# Designing a minibinder for a Chloroflexota pyrophosphorylase

A long helical surface rich in leucine, isoleucine and alanine, with charged and polar side chains scattered along it, poses a twofold problem: a binder has to cover the nonpolar groups while leaving the polar ones a partner or access to water. The site studied here was such a surface, on a pyrophosphorylase from a Chloroflexota bacterium.

Target sequence, possibly a single domain of the protein: MAGRVLSTPEAVQSAQRLQTILAGSLTNDLRQLQQLGTELSNPNNWDGPIAAKFRGEWPNESKALQQAITNLEQLQKQAQTILQNIMKAGGA

Starting minibinder, 85 residues: SESSEERAERLKKELQDVIKNNKDKLSKLLPDSTIDELASVYSELADQDLSDKSDEEVDEYYDQLEEIKDKLIKILKIIVEIASQ

Modelled complex:
């Protein structure tokens, strides 16, 4: 059984990079989108027919965005747990 | 049946296809660097050779990697839906 060999430290490094993306870049981007949508849904910040349509749609999109953020938080924990379990089972 | 190598390629392709098919929408809301690095890191994890592991450990690794892929795809599709509004 030949092929690429990735050691346990390399697997941990890749898992840590994944967690940095999930906990850093992606989470921050989604939170910024939620903050922007909330600001745009305030008529004092933005008003008119297009803004009113956005305000009607935003509660549903905000809920979806919050679900995505919650899934990211769970994924961060799951990724850590899964990789730790794999490294523990490999026992080197 | 599916070999571990075939499974790794399928998992990578499923994520890559969602990103590729939705790149224009994803890029409206996420930096391209974030999207590209996510795909790259997932591919690195999928391309590991676990020849020093038992069949059960290999199956568990890819089961867990598939769960990660499914959750990533779910998150990306929510972002695509938001970008489509």
């Amino acid at each position: 059984m030949a092929g690429r060999v990735l050691s346990t430290p390399e697997a941990v490094q890749s898992a840590q990079r994944l967690q940095t993306i999930l906990a850093g870049s992606l989470t921050n981007d989604l939170r910024q989108l939620q903050q922007l949508g909330t600001e745009l849904s305030n008529p004092n910040n933005w008003d008119g027919p297009i803004a009113a349509k956005f305000r009607g749609e935003w509660p549903n999109e905000s809920k979806a965005l919050q679900q995505a953020i919650t899934n990211l938080e769970q994924l961060q924990k799951q990724a850590q747990t899964i990789l730790q379990n794999i490294m523990k089972a490999g026992g080197a | 049946s599916e070999s571990s190598e075939e499974r790794a390629e399928r998992l990578k392709k499923e994520l890559q296809d969602v990103i590729k098919n939705n790149k224009d929408k994803l890029s409206k809301l996420l930096p391209d660097s974030t999207i590209d690095e996510l795909a790259s890191v997932y591919s690195e994890l999928a391309d590991q050779d676990l020849s020093d592991k038992s069949d059960e450990e290999v199956d568990e690794y890819y089961d867990q990697l598939e769960e990660i892929k499914d959750k990533l795809i779910k998150i990306l599709k929510i972002i695509v839906e938001i970008a489509s509004q």

All structures and binding outcomes described here were computed, not measured. A script chose each swap and applied it to the incumbent, meaning the best design so far.

## Design 1: E57A

Binder E57, in helix 3, had no lasting contact with the target and was swapped for alanine. Of the two, the incumbent and the E57A variant, neither was predicted to be the better binder, so the starting design stayed. A57 made no lasting contact either, suggesting that the glutamate's charge mattered little.

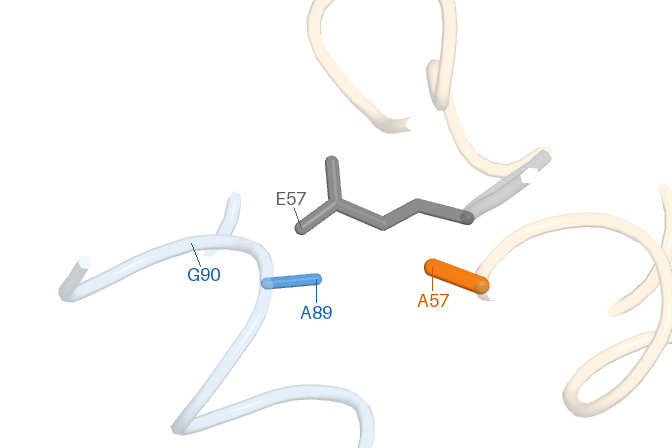
E57A near target A89 and G90, with the old side chain in gray, the new one in orange and target residues in blue. These views use one predicted model apiece and draw its polar contacts as dashes; the description keeps to bonds found in a majority of the models.

## Design 2: I82Q

Glutamine replaced binder I82, which rested against target L65 near the end of helix 3. The predicted effect on binding was detrimental, and the swap was dropped. The variant could not be placed reliably on the target. A polar amide was probably a poor substitute for hydrocarbon beside a leucine.

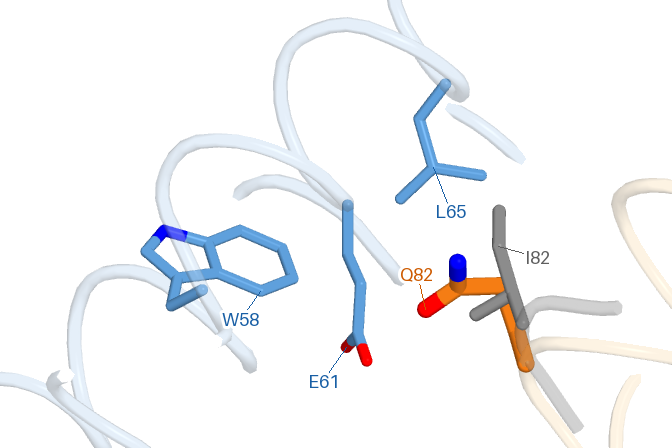
I82Q with target W58, E61 and L65.

## Design 3: K53Y

Binder K53, in the loop between helices 2 and 3, only grazed target G90 before it became tyrosine. The variant was predicted to be a far poorer binder than the incumbent and was discarded. No dependable binding arrangement emerged, and the lysine's faint contact did not explain so large a loss.

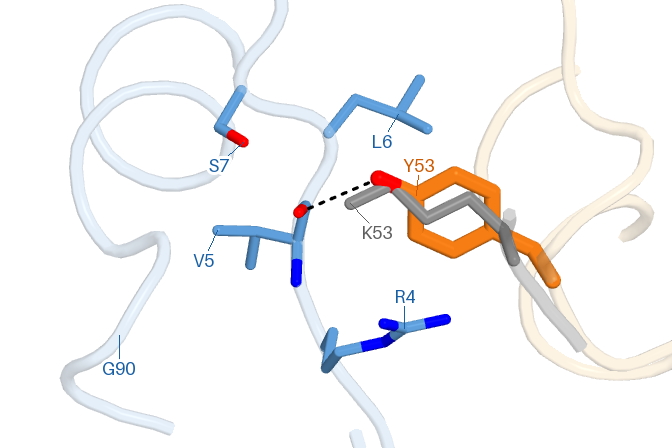
K53Y with target R4, V5, L6, S7 and G90.

## Design 4: K53Q

The same binder lysine, at the fringe of target G90, was swapped for glutamine. For this variant the predicted affinity declined, and K53 stayed. The placement was again uncertain. Since both neutral replacements did worse, the positive charge or the lysine's influence on loop shape may have mattered.

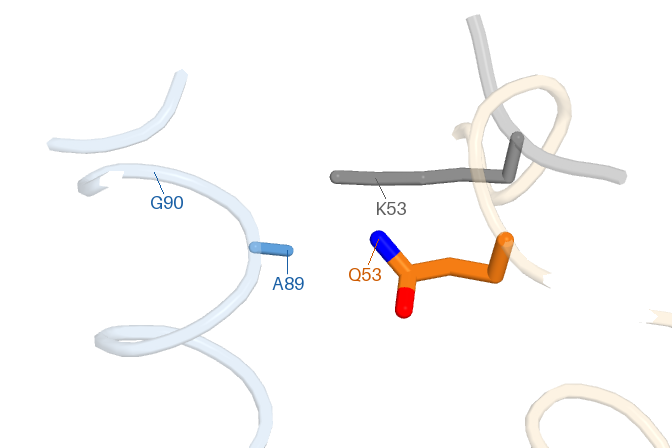
K53Q with target A89 and G90.

## Design 5: I78T

Binder I78, in helix 3, lay against target A64 and A68 and was changed to threonine. Set against the incumbent, I78T was computed to be about equivalent and was not kept. T78 touched the same alanines, so a smaller branched side chain apparently sufficed on this patch.

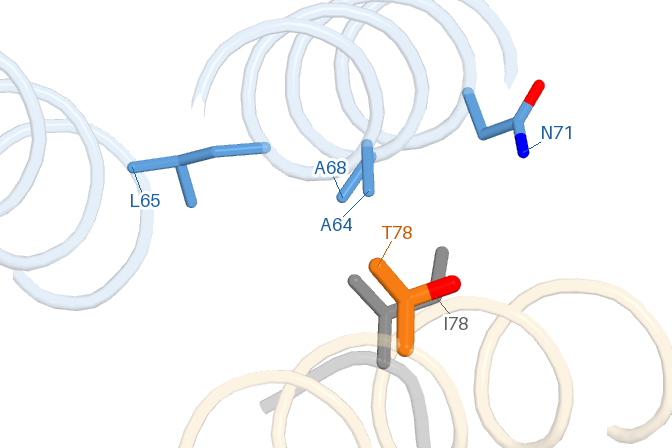
I78T with target A64, L65, A68 and N71.

## Design 6: L29Y

Tyrosine took the place of binder L29, a helix 1 residue in contact with target L33. Between the incumbent and L29Y, the prediction favored neither, and leucine remained. Y29 still met target L33, its ring presumably supplying a similar nonpolar contact without finding a new partner.

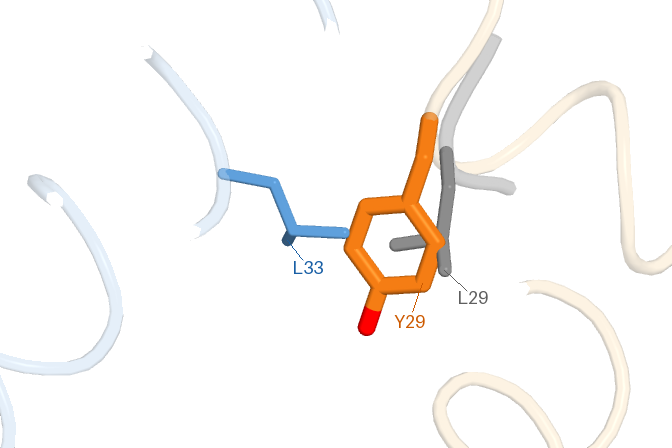
L29Y with target L33.

## Design 7: L45K

Binder L45, in helix 2, sat against target S14 and was swapped for lysine. The effect on predicted binding was severely detrimental, and the swap was rejected. No reliable complex was obtained. The likely cost was putting a charge among largely nonpolar neighbors, including target A15, L18 and I86.

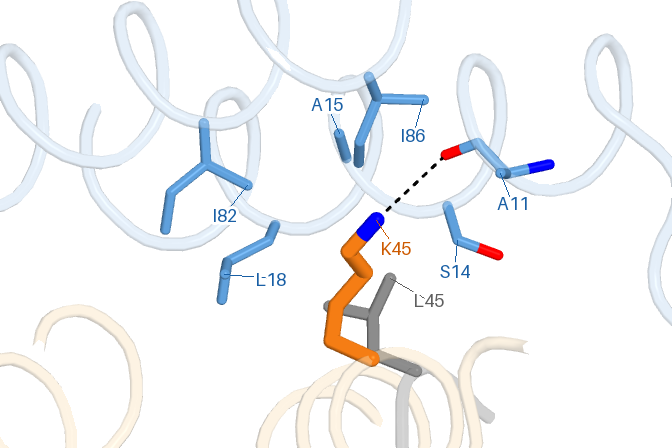
L45K with target A11, S14, A15, L18, I82 and I86.

## Design 8: K71Q

Binder K71, in helix 3, leaned on target L75 and hydrogen-bonded to target Q78. With glutamine there, the design was predicted to be a better binder and became the incumbent. Q71 kept the contact with target L75 but lost the hydrogen bond, so the contacts alone did not explain the gain. A neutral amide may have been cheaper than a charge to hold beside a leucine, partly shielded from water.

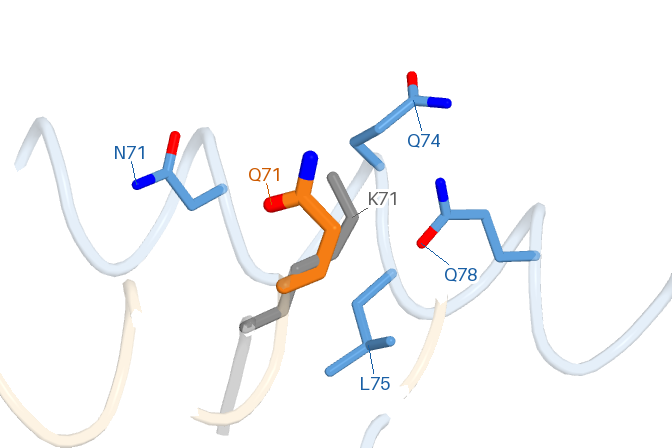
K71Q with target N71, Q74, L75 and Q78.

## Design 9: I82F

In the incumbent carrying K71Q, binder I82 touched target A64 and L65 and was swapped for phenylalanine. The variant's modelled affinity declined, and it was set aside. F82 kept target L65, lost A64 and reached W58 and E61. The ring may have fitted less comfortably than the compact isoleucine, despite its longer reach.

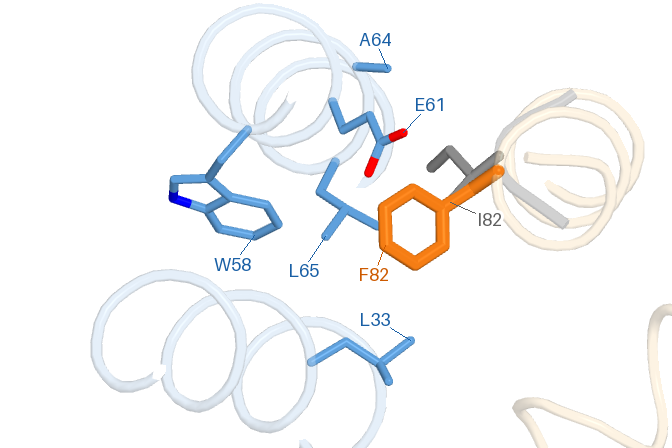
I82F with target L33, W58, E61, A64 and L65.

## Design 10: E44L

Leucine replaced binder E44 in helix 2, which touched target L6, hydrogen-bonded to target S14 and formed a salt bridge with target R17. Against the incumbent, E44L came out worse in the prediction and was dropped. L44 retained only the contact with target L6. The loss probably reflected the missing carboxylate, since a hydrocarbon cannot pair with either a serine hydroxyl or an arginine's charge.

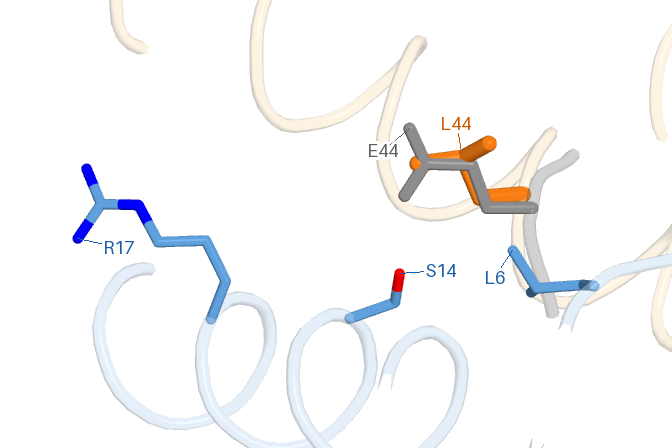
E44L with target L6, S14 and R17.

## Design 11: E57Y

Binder E57, still without a stable partner on the target, was swapped for tyrosine. Of the two, the incumbent and the E57Y variant, the variant was by far the better predicted binder, making K71Q+E57Y the new incumbent. Y57 lay against target A89, near the end of the target's last helix. Removing the charge with alanine had made little difference in the starting design, so the gain probably came from a ring large enough to reach the target and cover nonpolar surface.

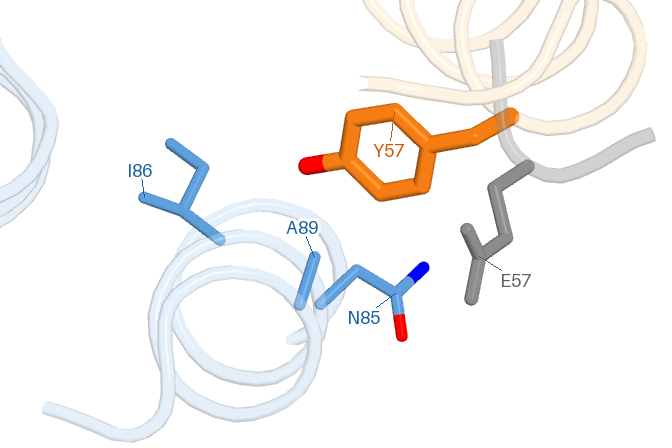
E57Y with target N85, I86 and A89.

## Design 12: I82F

Phenylalanine was tried again at binder I82, which contacted target L65 in the K71Q+E57Y incumbent. Its computed effect on binding was detrimental, and isoleucine stayed. F82 met target L33, W58 and E61 instead of L65. Elsewhere, binder P31 lost touch with target D29, as did binder I78 with target Q67, suggesting that the bulky ring nudged this end of the interface out of position.

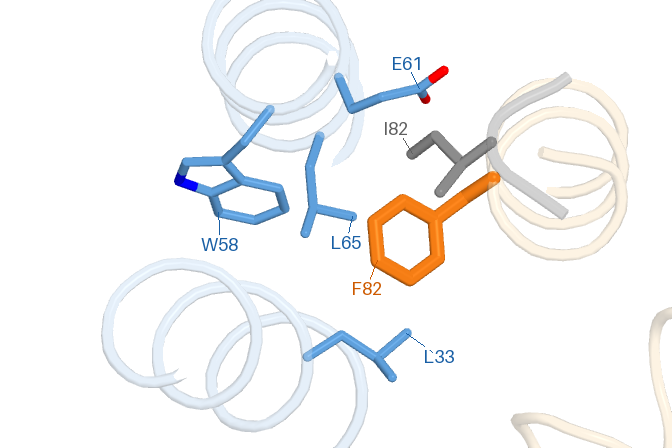
I82F with target L33, W58, E61 and L65.

## Design 13: Q64V

Binder Q64, in helix 3, rested on target I82 and hydrogen-bonded to target N85. Valine in its place gave a design expected to bind far more poorly than the incumbent, and it was discarded. V64 still touched target I82 but could not make the hydrogen bond. The backbone hydrogen bonds that binder D47 and D49 made with target L6 in the incumbent also vanished. The glutamine may therefore have helped set an alignment on which those bonds depended.

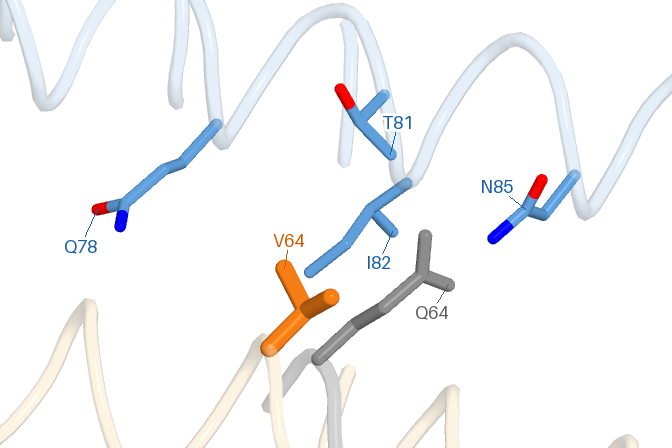
Q64V with target Q78, T81, I82 and N85.

## Design 14: E67K

Binder E67, in helix 3, only brushed target Q78, and a swap to lysine reversed its charge. The predicted affinity held steady, leaving the incumbent in place. K67 made the same glancing contact, which suggested a peripheral position where the sign of the charge mattered little.

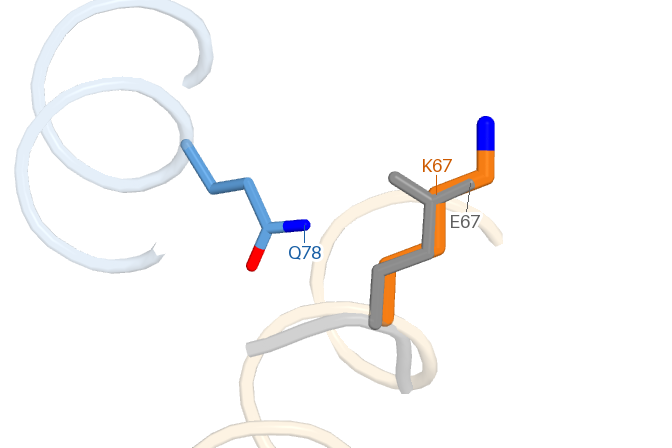
E67K with target Q78.

## Design 15: D49I

Isoleucine replaced binder D49, a loop residue that lay against target V5 and shared a backbone hydrogen bond with target L6. Compared with the incumbent, D49I was computed to be far worse and was rejected. I49 merely skimmed target L6, which also lost its contact with binder E44 and its backbone bond to binder D47. Side chains influence which shapes a backbone can adopt, and the branched isoleucine probably disfavored the loop shape needed for this pairing.

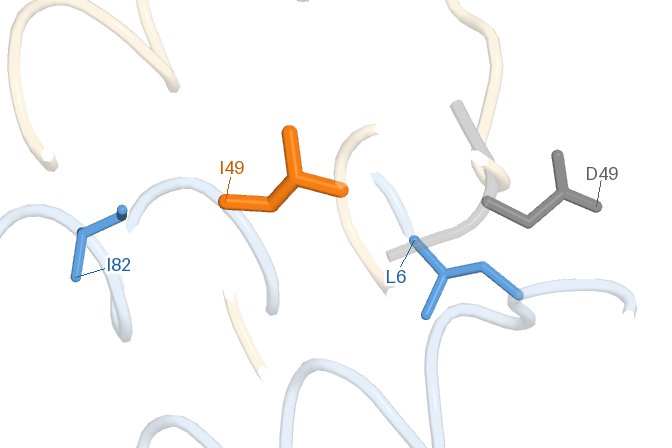
D49I with target L6 and I82, the old binder laid onto the new pose.

## Design 16: Q64H

Binder Q64, with its contact to target I82 and hydrogen bond to target N85, was swapped for histidine. Of the two designs, the incumbent was the better predicted binder and was retained. H64 touched target I82 without bonding to N85. Binder E67 gained contact and a hydrogen bond with target Q78, while binder L38 parted from target I21. Both replacements of the glutamine lost the bond to target N85, a plausible shared cause. Histidine may have cost less than valine because the backbone pairing with target L6 survived.

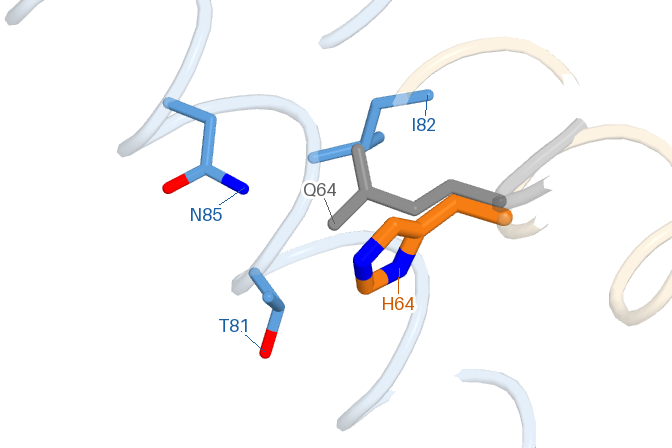
Q64H with target T81, I82 and N85.

## Design 17: L45K

Lysine was tried again at binder L45, which now lay against target S14 and A15. The modelled effect on binding was strongly detrimental, and leucine was kept. Once more the variant had no trustworthy placement. The same result in two backgrounds supported the inference that a charge was costly to bury here.

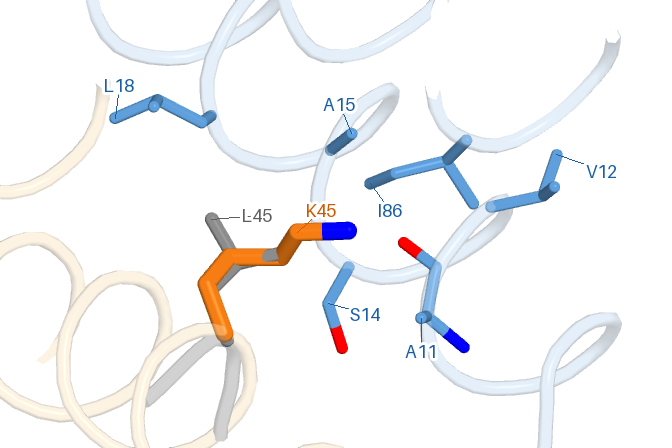
L45K with target A11, V12, S14, A15, L18 and I86, the variant laid onto the earlier design's pose.

## Final design: K71Q+E57Y

The best design overall carried K71Q+E57Y. It was predicted to bind far better than the start, and its interface was modelled with confidence.

Final sequence: SESSEERAERLKKELQDVIKNNKDKLSKLLPDSTIDELASVYSELADQDLSDKSDEYVDEYYDQLEEIKDQLIKILKIIVEIASQ

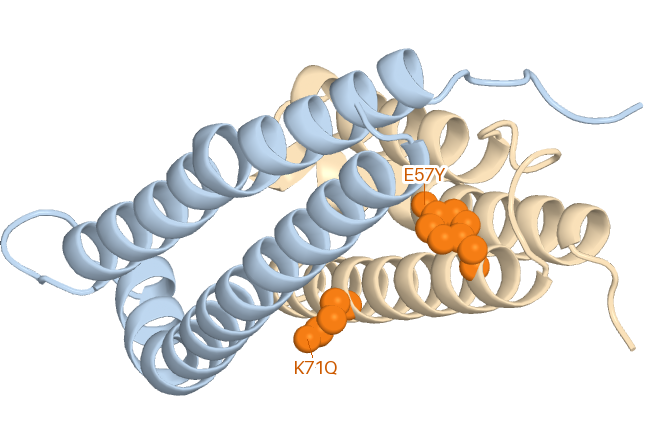
The whole final complex, with the target in pale blue, the binder in pale orange and the changed side chains, Y57 and Q71, as orange spheres.

## What this target wants from a binder

The predictions favored a long nonpolar face. Binder L38, V41 and L45 in helix 2 covered the target helix from S14 to I21, while binder Y61, L65, I68, L72 and I75 in helix 3 followed the target from N71 to I86. Of these binder positions only L45 was varied, and leucine was strongly preferred to lysine. The gains came from an aromatic ring at binder position 57, reaching target A89, and a neutral amide at binder position 71, beside target L75. At binder position 82, compact, nonpolar isoleucine did better than glutamine or phenylalanine.

They also favored specific polar partners: a carboxylate at binder position 44 for target R4, S14 and R17, and glutamine at binder position 64 for target N85. In the binder's loop, D49 and K53 outperformed every replacement tried, with D49 joining binder D47 in backbone pairing to target L6. The binder swaps L29Y, E67K and I78T were tolerated without benefit. On these predictions, the things to avoid in a binder were a positive charge at position 45, polarity or extra bulk at 82, loss of the hydrogen-bonding partners at 44 and 64, and disturbance of the loop between helices 2 and 3.